The nanobody covers a mostly helical face of its target, a DUF6966 domain-containing protein from Gammaproteobacteria. That face is formed largely by the N-terminal helix and a helix near the C-terminus, and it mixes hydrophobic and polar side chains. All structures and binding changes here come from computation, not measurement.

Target: MKTLIQLLMTCEALLRSVGETFWADKIQAVLKRGGNSLDLYLLEEILSWYGGMGSFNDLMISEYNDHLVEGKDEEKLNNDLNRLRNEIYQEAVRLKRA

Starting nanobody: QVQLQESGGGLVQAGGSLRLSCKASGIILEDYVNTWYRQAPGKERELVALIYDEVTKYTVDSVKGRFTISRDNVQNTVYLEMNNLKPEDTAVYYCNAYDLDGSPDYWGQGTQVTVSS

Modelled complex:
Amino acid sequence: MKTLIQLLMTCEALLRSVGETFWADKIQAVLKRGGNSLDLYLLEEILSWYGGMGSFNDLMISEYNDHLVEGKDEEKLNNDLNRLRNEIYQEAVRLKRA
Amino acid sequence: QVQLQESGGGLVQAGGSLRLSCKASGIILEDYVNTWYRQAPGKERELVALIYDEVTKYTVDSVKGRFTISRDNVQNTVYLEMNNLKPEDTAVYYCNAYDLDGSPDYWGQGTQVTVSS
């Protein structure tokens, strides 16, 4: 089973590789504050990323968003981002309920 | 049938080096996020390094500058090069292949690394 920490680290690496530093830095901050585990406060912070316009949920990897996509498959990157973002949400909800 | 097989572990003195290998069959590692984990006696399994693609890699702070993850797509093998080893690096090291399409991830059986002081 994938862990929330594995999902977050994968997502940070992907976003940083395409120059999406705003969201990559937000993920990194959570990882540094949480270490090997994420408490309820950090879970609520992660969940706060999902909602409204301009949220993490609206992020798209695109040359039009100044992302570094030269030589990369934008469709695959966005499919991977969509999967990661959904799994991060689901796992954060699961852990908050536990 | 999918198999991940780790090798390259062993006993080494502090300051030494080892290279771990994880050879895959039944999948193409390039299509997966490849991760090394370790588990020391009495501790939780922890992520050490991951590789999303040839230029997109992550290592945790405790091993940054000492451990390097890489992948050889021709040999379908992922590596963890470990330098300047310390007794606290003693653990069983596990290879993991994580599929972003929602399939279950795959795990190797682990290889023991023991660093003597």
């Amino acid at each position: 089973m994938k862990t929330l920490i594995q999902l977050l680290m994968t997502c940070e690496a992907l976003l940083r590789s395409v120059g999406e530093t705003f969201w990559a830095d937000k993920i990194q901050a959570v990882l540094k504050r949480g270490g090997n585990s994420l408490d309820l406060y950090l879970l609520e912070e992660i969940l706060s990323w999902y909602g409204g316009m301009g949220s993490f949920n609206d992020l798209m990897i695109s040359e039009y968003n100044d992302h570094l996509v030269e030589g990369k498959d934008e469709e695959k990157l966005n499919n991977d981002l969509n999967r990661l973002r959904n799994e991060i949400y689901q796992e954060a909800v699961r852990l908050k309920r536990a | 049938q999918v198999q991940l097989q780790e090798s390259g572990g062993g006993l080494v003195q502090a300051g030494g080096s080892l290279r771990l290998s994880c050879k895959a069959s039944g999948i193409i590692l390039e299509d997966y996020v490849n991760t090394w984990y370790r588990q020391a006696p009495g501790k939780e399994r922890e992520l050490v390094a991951l590789i999303y693609d040839e230029v997109t890699k992550y290592t945790v702070d405790s091993v940054k500058g000492r451990f390097t993850i890489s992948r050889d797509n021709v040999q379908n093998t992922v590596y963890l090069e470990m330098n300047n080893l310390k007794p606290e690096d003693t653990a069983v090291y596990y290879c993991n292949a994580y599929d972003l399409d929602g399939s279950p991830d795959y795990w190797g059986q682990g290889t023991q690394v023991t660093v003597s002081s």

Numbering runs sequentially along each chain, with no antibody scheme. Each mutant is made from the working design, the best so far, and compared with it.

## Mutant 1: Thr56Ala

Thr56, in the binder's CDR2, rests against target Ala13 and Ser17. With the starting nanobody as the baseline, Thr56Ala raises predicted affinity and becomes the working design.

Alanine keeps only the Ala13 contact. Elsewhere, binder Val55 picks up target Ser17, Tyr58 reaches Leu31, and Tyr98 hydrogen-bonds to Glu87. A smaller side chain probably lets CDR2 settle against the helix.

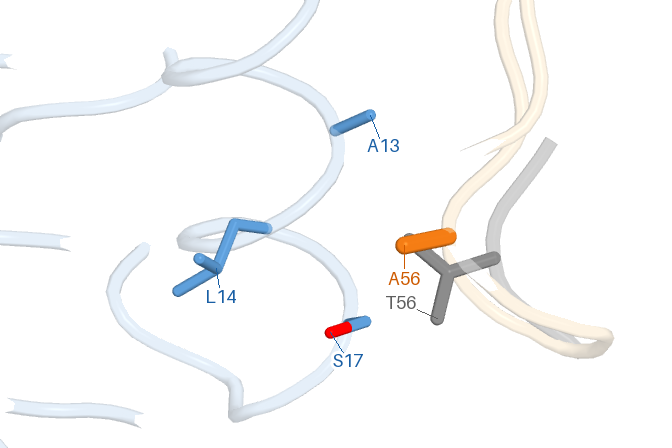
Thr56Ala beside target Ala13, Leu14 and Ser17, with the old side chain gray, the new one orange and the target's residues blue. The close-ups each come from a single predicted structure, whose polar contacts are dashed; the text counts only contacts that most of the models share.

## Mutant 2: Tyr52Leu/Tyr98Leu

In CDR2, Tyr52 lies against target Leu14, Leu77 and Asp80 and hydrogen-bonds to Lys76 and Asp80. In CDR3, Tyr98 covers target Gln6 and Leu7 and bonds to Glu87. After both edits, predicted affinity is higher, so both are carried forward.

Leu52 meets target Thr10 and Leu14, Leu98 keeps Gln6 and Leu7, and binder Leu100 trades Asp80 for Arg83. Compact hydrophobic packing may outweigh the lost hydrogen bonds, though neither edit can be credited alone.

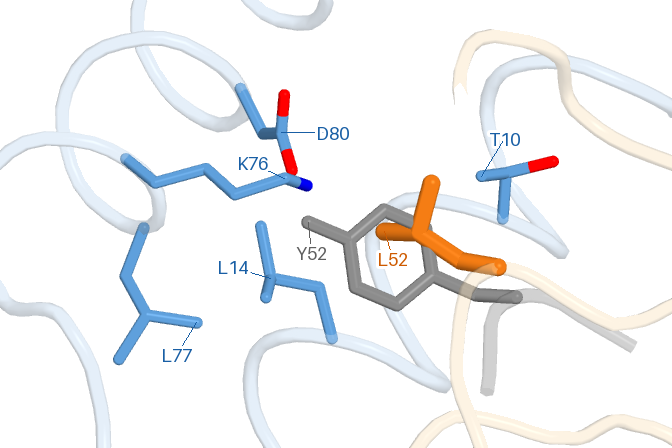
Tyr52Leu with target Thr10, Leu14, Lys76, Leu77 and Asp80.

## Mutant 3: Leu52Asp

Binder Leu52 sits on target Thr10 and Leu14. The predicted effect of aspartate here is strongly unfavorable, and leucine stays.

Asp52 still touches Thr10 but loses Leu14, and its carboxylate lies near target Asp80. Charge repulsion probably adds to the cost of lost hydrophobic contact.

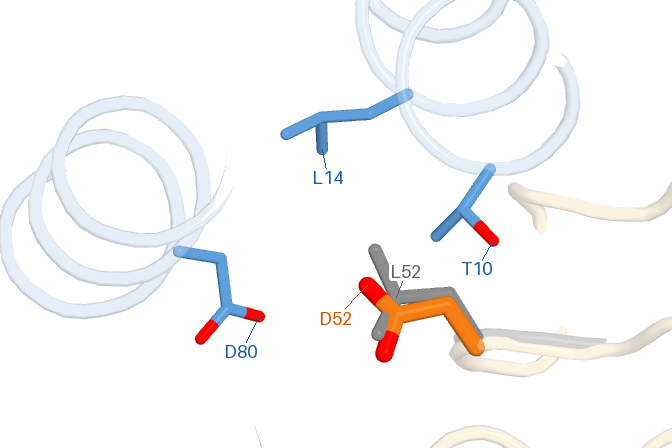
Leu52Asp with target Thr10, Leu14 and Asp80.

## Mutant 4: Val55Tyr

Val55, in CDR2, touches target Ser17. Relative to the working design, Val55Tyr raises predicted affinity and is kept.

The tyrosine lies against Lys72 in a target loop, plausibly because an aromatic ring suits lysine's long aliphatic stem. In CDR3, the backbones of Leu100 and Gly102 gain hydrogen bonds to target Arg83 and Glu87, while Asp101 loses a salt bridge to Arg83. The benefit may therefore be partly indirect.

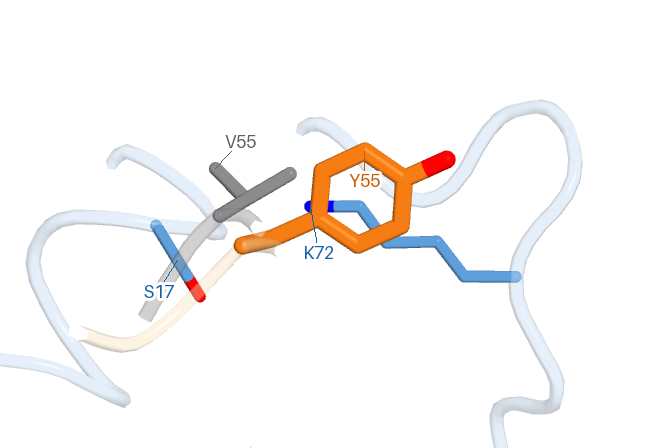
Val55Tyr with target Ser17 and Lys72.

## Mutant 5: Leu52Met/Tyr58Ile

Binder Leu52 now contacts target Thr10, Leu14 and Asp80, while Tyr58, also in CDR2, leans on Met9. After this pair of edits, predicted affinity is lower, and neither is kept.

Ile58 spreads over target Met9, Glu12 and Ala13, but Met52 misses Leu14. CDR3 loses both backbone hydrogen bonds and the salt bridge from binder Asp99 to target Arg83. Those losses seem to outweigh the added packing, whichever edit causes them.

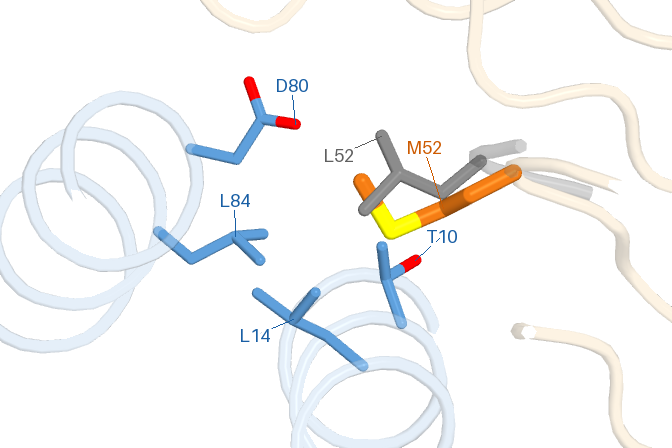
Leu52Met with target Thr10, Leu14, Asp80 and Leu84.

## Mutant 6: Leu100Ser

Leu100, in CDR3, nestles against target Arg83 and Leu84, with its backbone bonded to Arg83. The computed verdict on serine is strongly unfavorable, so the edit is dropped.

Ser100 only grazes that helix, and the links from binder Asp99 to Arg83 and Gly102 to Glu87 disappear. Leucine's hydrophobic bulk probably holds the loop where its polar contacts can form.

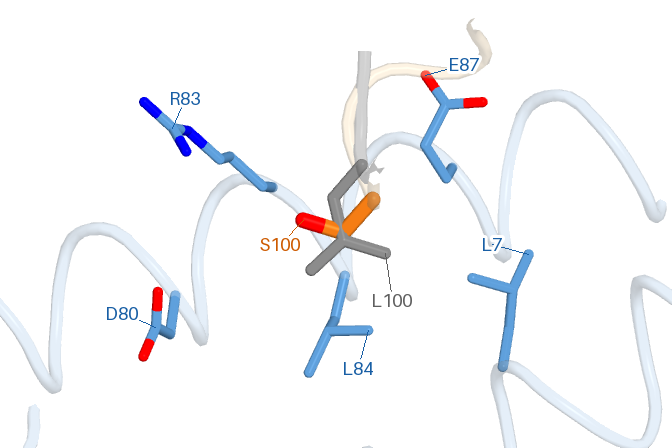
Leu100Ser with target Leu7, Asp80, Arg83, Leu84 and Glu87.

## Mutant 7: Tyr58Phe

Binder Tyr58 rests on target Met9. Against the working design, Tyr58Phe leaves predicted affinity about the same, and tyrosine is retained.

Phe58 keeps Met9 and adds target Glu12. The ring seems to do the work here, with little help from the hydroxyl.

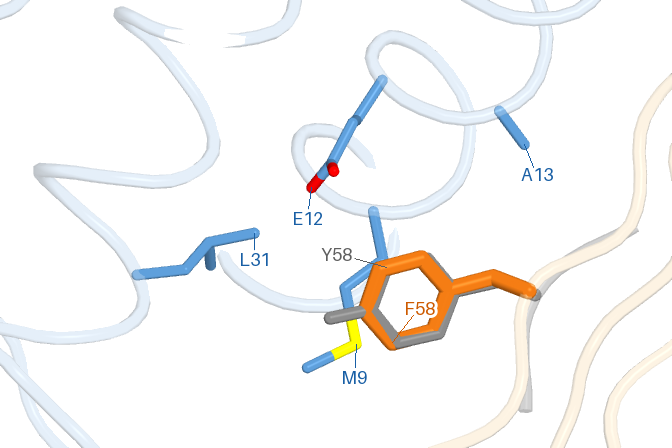
Tyr58Phe with target Met9, Glu12, Ala13 and Leu31.

## Mutant 8: Ala56Gln

Binder Ala56 faces target Ala13. After Ala56Gln, predicted affinity is much lower, and alanine stays.

Glutamine reaches target Ala13, Arg16 and Ser17, but the whole nanobody shifts. Despite new hydrogen bonds elsewhere, binder Leu50 and Leu52 both leave Thr10, and Leu52 also leaves Leu14. Together with the threonine result, this suggests there is little room here.

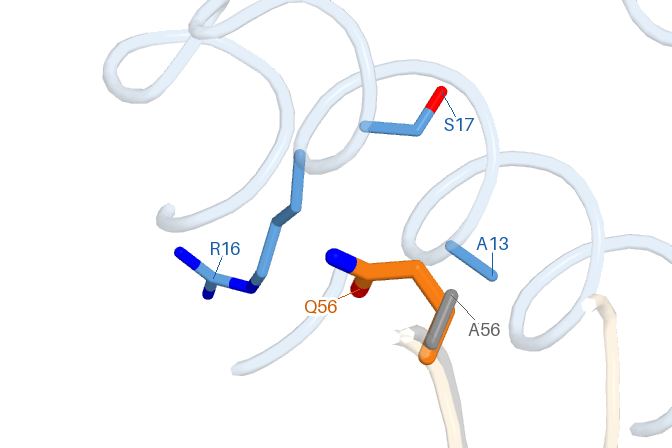
Ala56Gln with target Ala13, Arg16 and Ser17, the old binder laid onto the new pose.

## Mutant 9: Asp99Gln/Leu100Trp

Binder Asp99 forms a salt bridge with target Arg83, and Leu100 contacts Arg83 and Leu84. The prediction for the pair is unfavorable, and it is set aside.

Gln99 finds no stable partner. Trp100 still covers both target residues, but the backbone bonds to Arg83 and Glu87 are gone. The missing charge, the larger ring or both could be responsible.

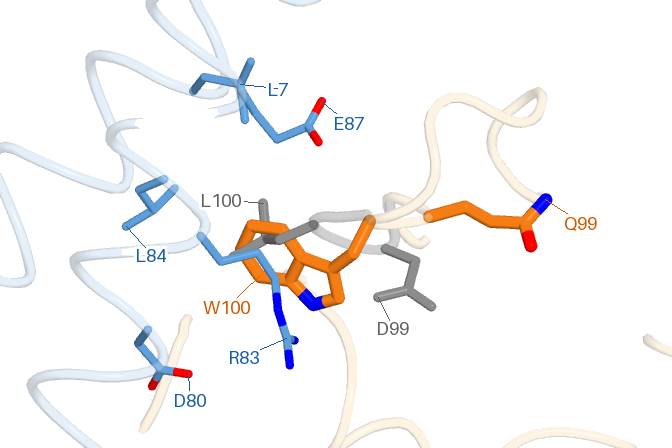
Asp99Gln/Leu100Trp with target Leu7, Asp80, Arg83, Leu84 and Glu87.

## Mutant 10: Leu52Gly

Binder Leu52 spans both target helices, touching Thr10, Leu14 and Asp80. Compared with the working design, glycine lowers predicted affinity sharply and is not adopted.

Gly52 makes no lasting contact. Removing the side chain presumably leaves a gap and may also loosen CDR2.

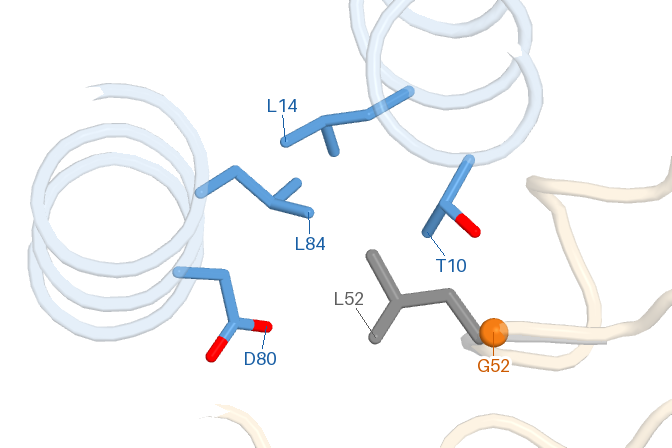
Leu52Gly with target Thr10, Leu14, Asp80 and Leu84.

## Mutant 11: Leu50His/Asp99Thr

Leu50, in CDR2, covers target Met9 and Thr10, and binder Asp99 pairs with Arg83. After these edits, predicted affinity is far lower, and both are discarded.

The mutant cannot be placed reliably on the target, so contacts offer no explanation. A polar ring on a hydrophobic patch and the loss of a charge are both plausible costs.

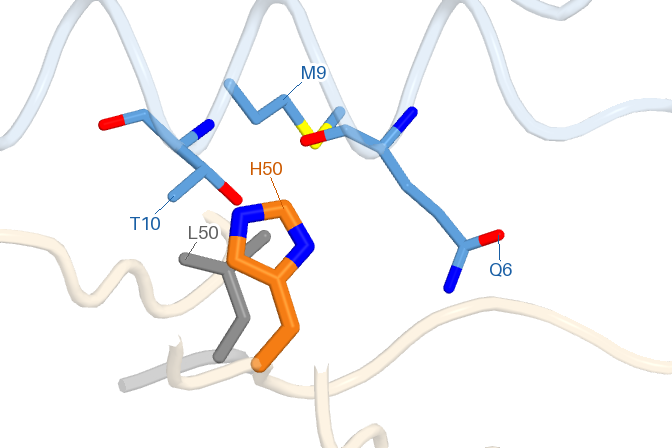
Leu50His with target Gln6, Met9 and Thr10.

## Mutant 12: Val33Asn/Gly102Leu

Val33, in CDR1, touches target Thr10, and the backbone of binder Gly102 bonds to Glu87. The computed effect of the pair is strongly unfavorable, so the working design stands.

Asn33 hydrogen-bonds to Thr10, while Leu102 merely brushes target Lys2. The bonds to Glu87 and Arg83 go, as does binder Leu52's contact with Leu14. CDR3 may need glycine's flexibility, but the asparagine could also be at fault.

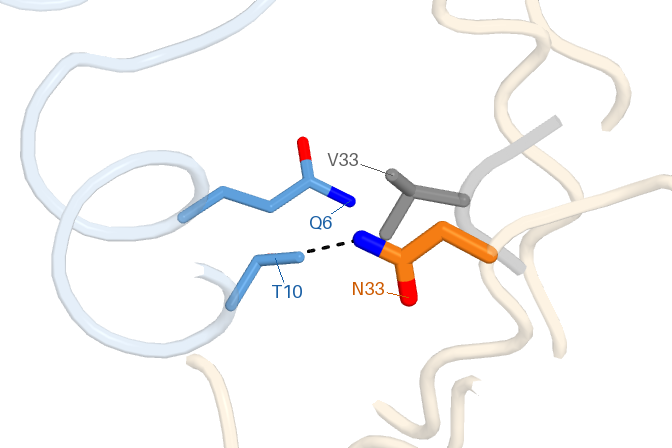
Val33Asn with target Gln6 and Thr10.

## Mutant 13: Asn96Thr

Asn96, at the base of CDR3, hydrogen-bonds to target Gln6. With the working design as the baseline, Asn96Thr lowers predicted affinity and is dropped.

Thr96 hardly reaches Gln6, and CDR3's backbone bonds to target Arg83 and Glu87 are lost too. Threonine is polar but probably too short to replace the amide.

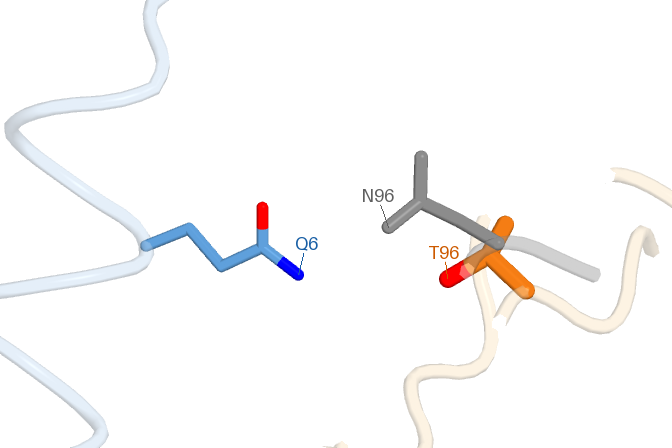
Asn96Thr with target Gln6.

## Mutant 14: Leu52Trp

This edit puts a large ring where binder Leu52 meets target Thr10, Leu14 and Asp80. After Leu52Trp, predicted affinity is lower, so leucine remains.

Trp52 touches Thr10 and Asp80 and hydrogen-bonds to the latter. However, it misses Leu14, and binder Leu100 loses its bond to Arg83. Shape seems to matter more here than an extra polar contact.

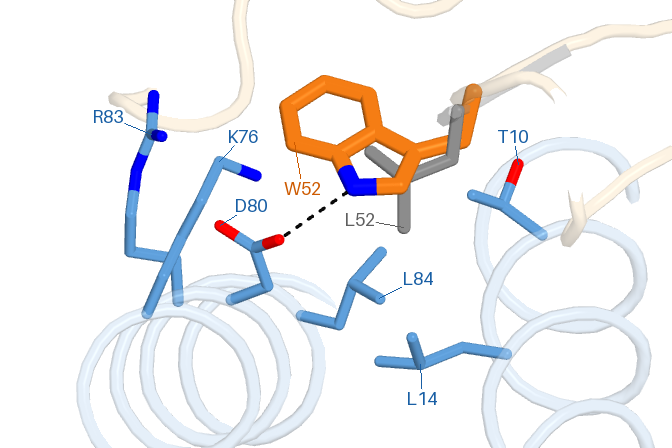
Leu52Trp with target Thr10, Leu14, Lys76, Asp80, Arg83 and Leu84.

## Mutant 15: Asp101Tyr

Asp101, in CDR3, only skims target Arg83 and Glu87. The predicted effect of tyrosine is unfavorable, and it is not carried forward.

Tyr101 lies on Arg83 and hydrogen-bonds to the backbone of target Asn79 and Asp80, as well as Asp80's side chain. Meanwhile, binder Asp99 loses Arg83 and Gly102 loses Glu87. The new contacts apparently displace more useful ones.

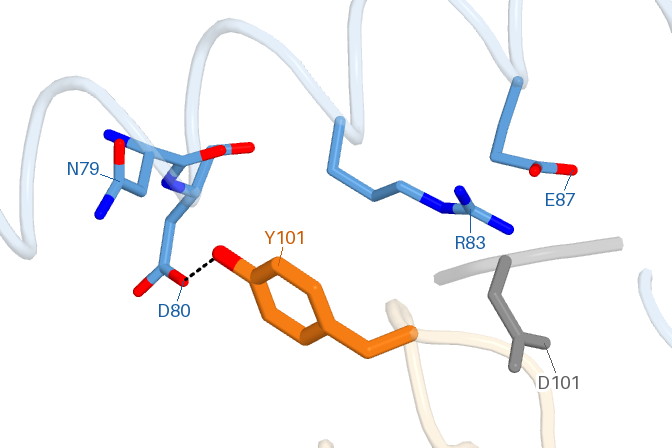
Asp101Tyr with target Asn79, Asp80, Arg83 and Glu87.

## Mutant 16: Leu52Ala/Tyr55Lys

Binder Leu52 contacts target Thr10, Leu14 and Asp80, and Tyr55 lies along Lys72. Relative to the working design, the pair greatly lowers predicted affinity, and neither edit is kept.

Lys55 forms a salt bridge with target Glu70, but Ala52 holds no steady contact, and the binder's Asp99 and Gly102 links are lost. The glycine result suggests that shrinking position 52 could explain much of this, although the lysine's share is unknown.

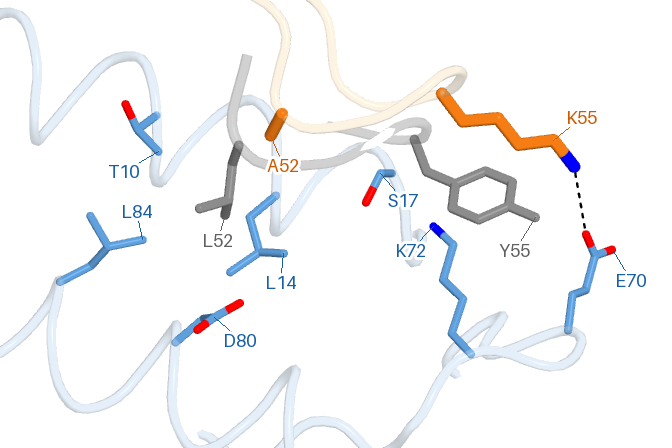
Leu52Ala/Tyr55Lys with target Thr10, Leu14, Ser17, Glu70, Lys72, Asp80 and Leu84.

## Mutant 17: Leu98Ser

Binder Leu98 covers target Gln6 and Leu7. After Leu98Ser, predicted affinity is lower, and leucine stays.

Ser98 bonds to Gln6 and touches target Lys2, which also gains bonds to the CDR3 backbone. But Leu7 is abandoned, and binder Tyr37 and Asn96 lose their bonds to Gln6. Leucine probably both buries Leu7 and supports that polar network.

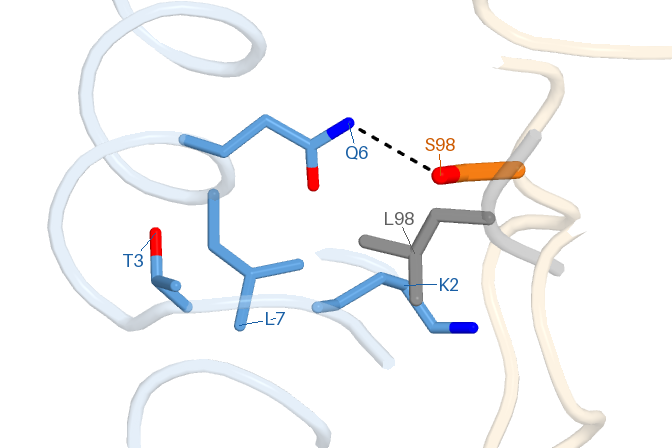
Leu98Ser with target Lys2, Thr3, Gln6 and Leu7.

## Mutant 18: Leu52Pro

Here proline replaces the binder leucine that touches target Thr10, Leu14 and Asp80. The computed call is strongly unfavorable, leaving the working design unchanged.

Pro52 keeps only Thr10, and CDR3 loses its polar links to target Arg83 and Glu87. Proline likely lacks the reach for Leu14 and may distort the backbone.

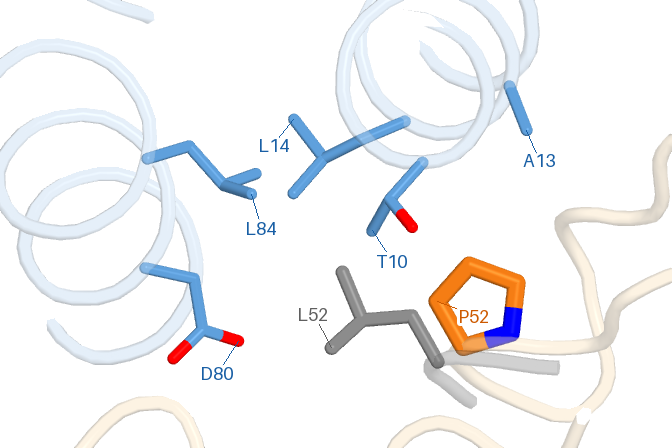
Leu52Pro with target Thr10, Ala13, Leu14, Asp80 and Leu84.

## What this target wants

The best design is mutant 4, carrying Tyr52Leu/Val55Tyr/Thr56Ala/Tyr98Leu. It is predicted to bind far better than the starting nanobody, and its interface is modelled with confidence.

Final nanobody: QVQLQESGGGLVQAGGSLRLSCKASGIILEDYVNTWYRQAPGKERELVALILDEYAKYTVDSVKGRFTISRDNVQNTVYLEMNNLKPEDTAVYYCNALDLDGSPDYWGQGTQVTVSS

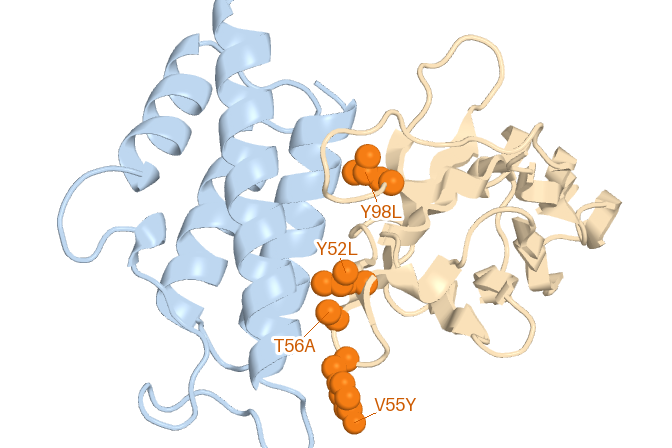
The whole final complex, with the target pale blue, the binder pale orange and the side chains that differ from the start as orange spheres.

The predictions favor medium-sized hydrophobic side chains across the two helices: binder Leu52 on target Thr10 and Leu14, Leu98 on Gln6 and Leu7, and Leu100 on Arg83 and Leu84. Every replacement for Leu52 loses Leu14 and fares worse. Binder Val33, Leu47 and Leu50 add to the packing on the N-terminal helix, though none is tested alone. At the edge, the models prefer a small residue at binder position 56 and tyrosine at 55, and accept either tyrosine or phenylalanine at 58.

The favored design also has two polar anchors. Target Gln6 hydrogen-bonds to binder Thr35, Tyr37 and Asn96, while target Arg83 and Glu87 engage Asp99 and the backbone of Leu100 and Gly102.

The predictions argue against shrinking the leucines, crowding position 56, shortening Asn96 or placing an acid at position 52, near target Asp80. They also disfavor new hydrogen bonds that come at the expense of existing packing or either anchor.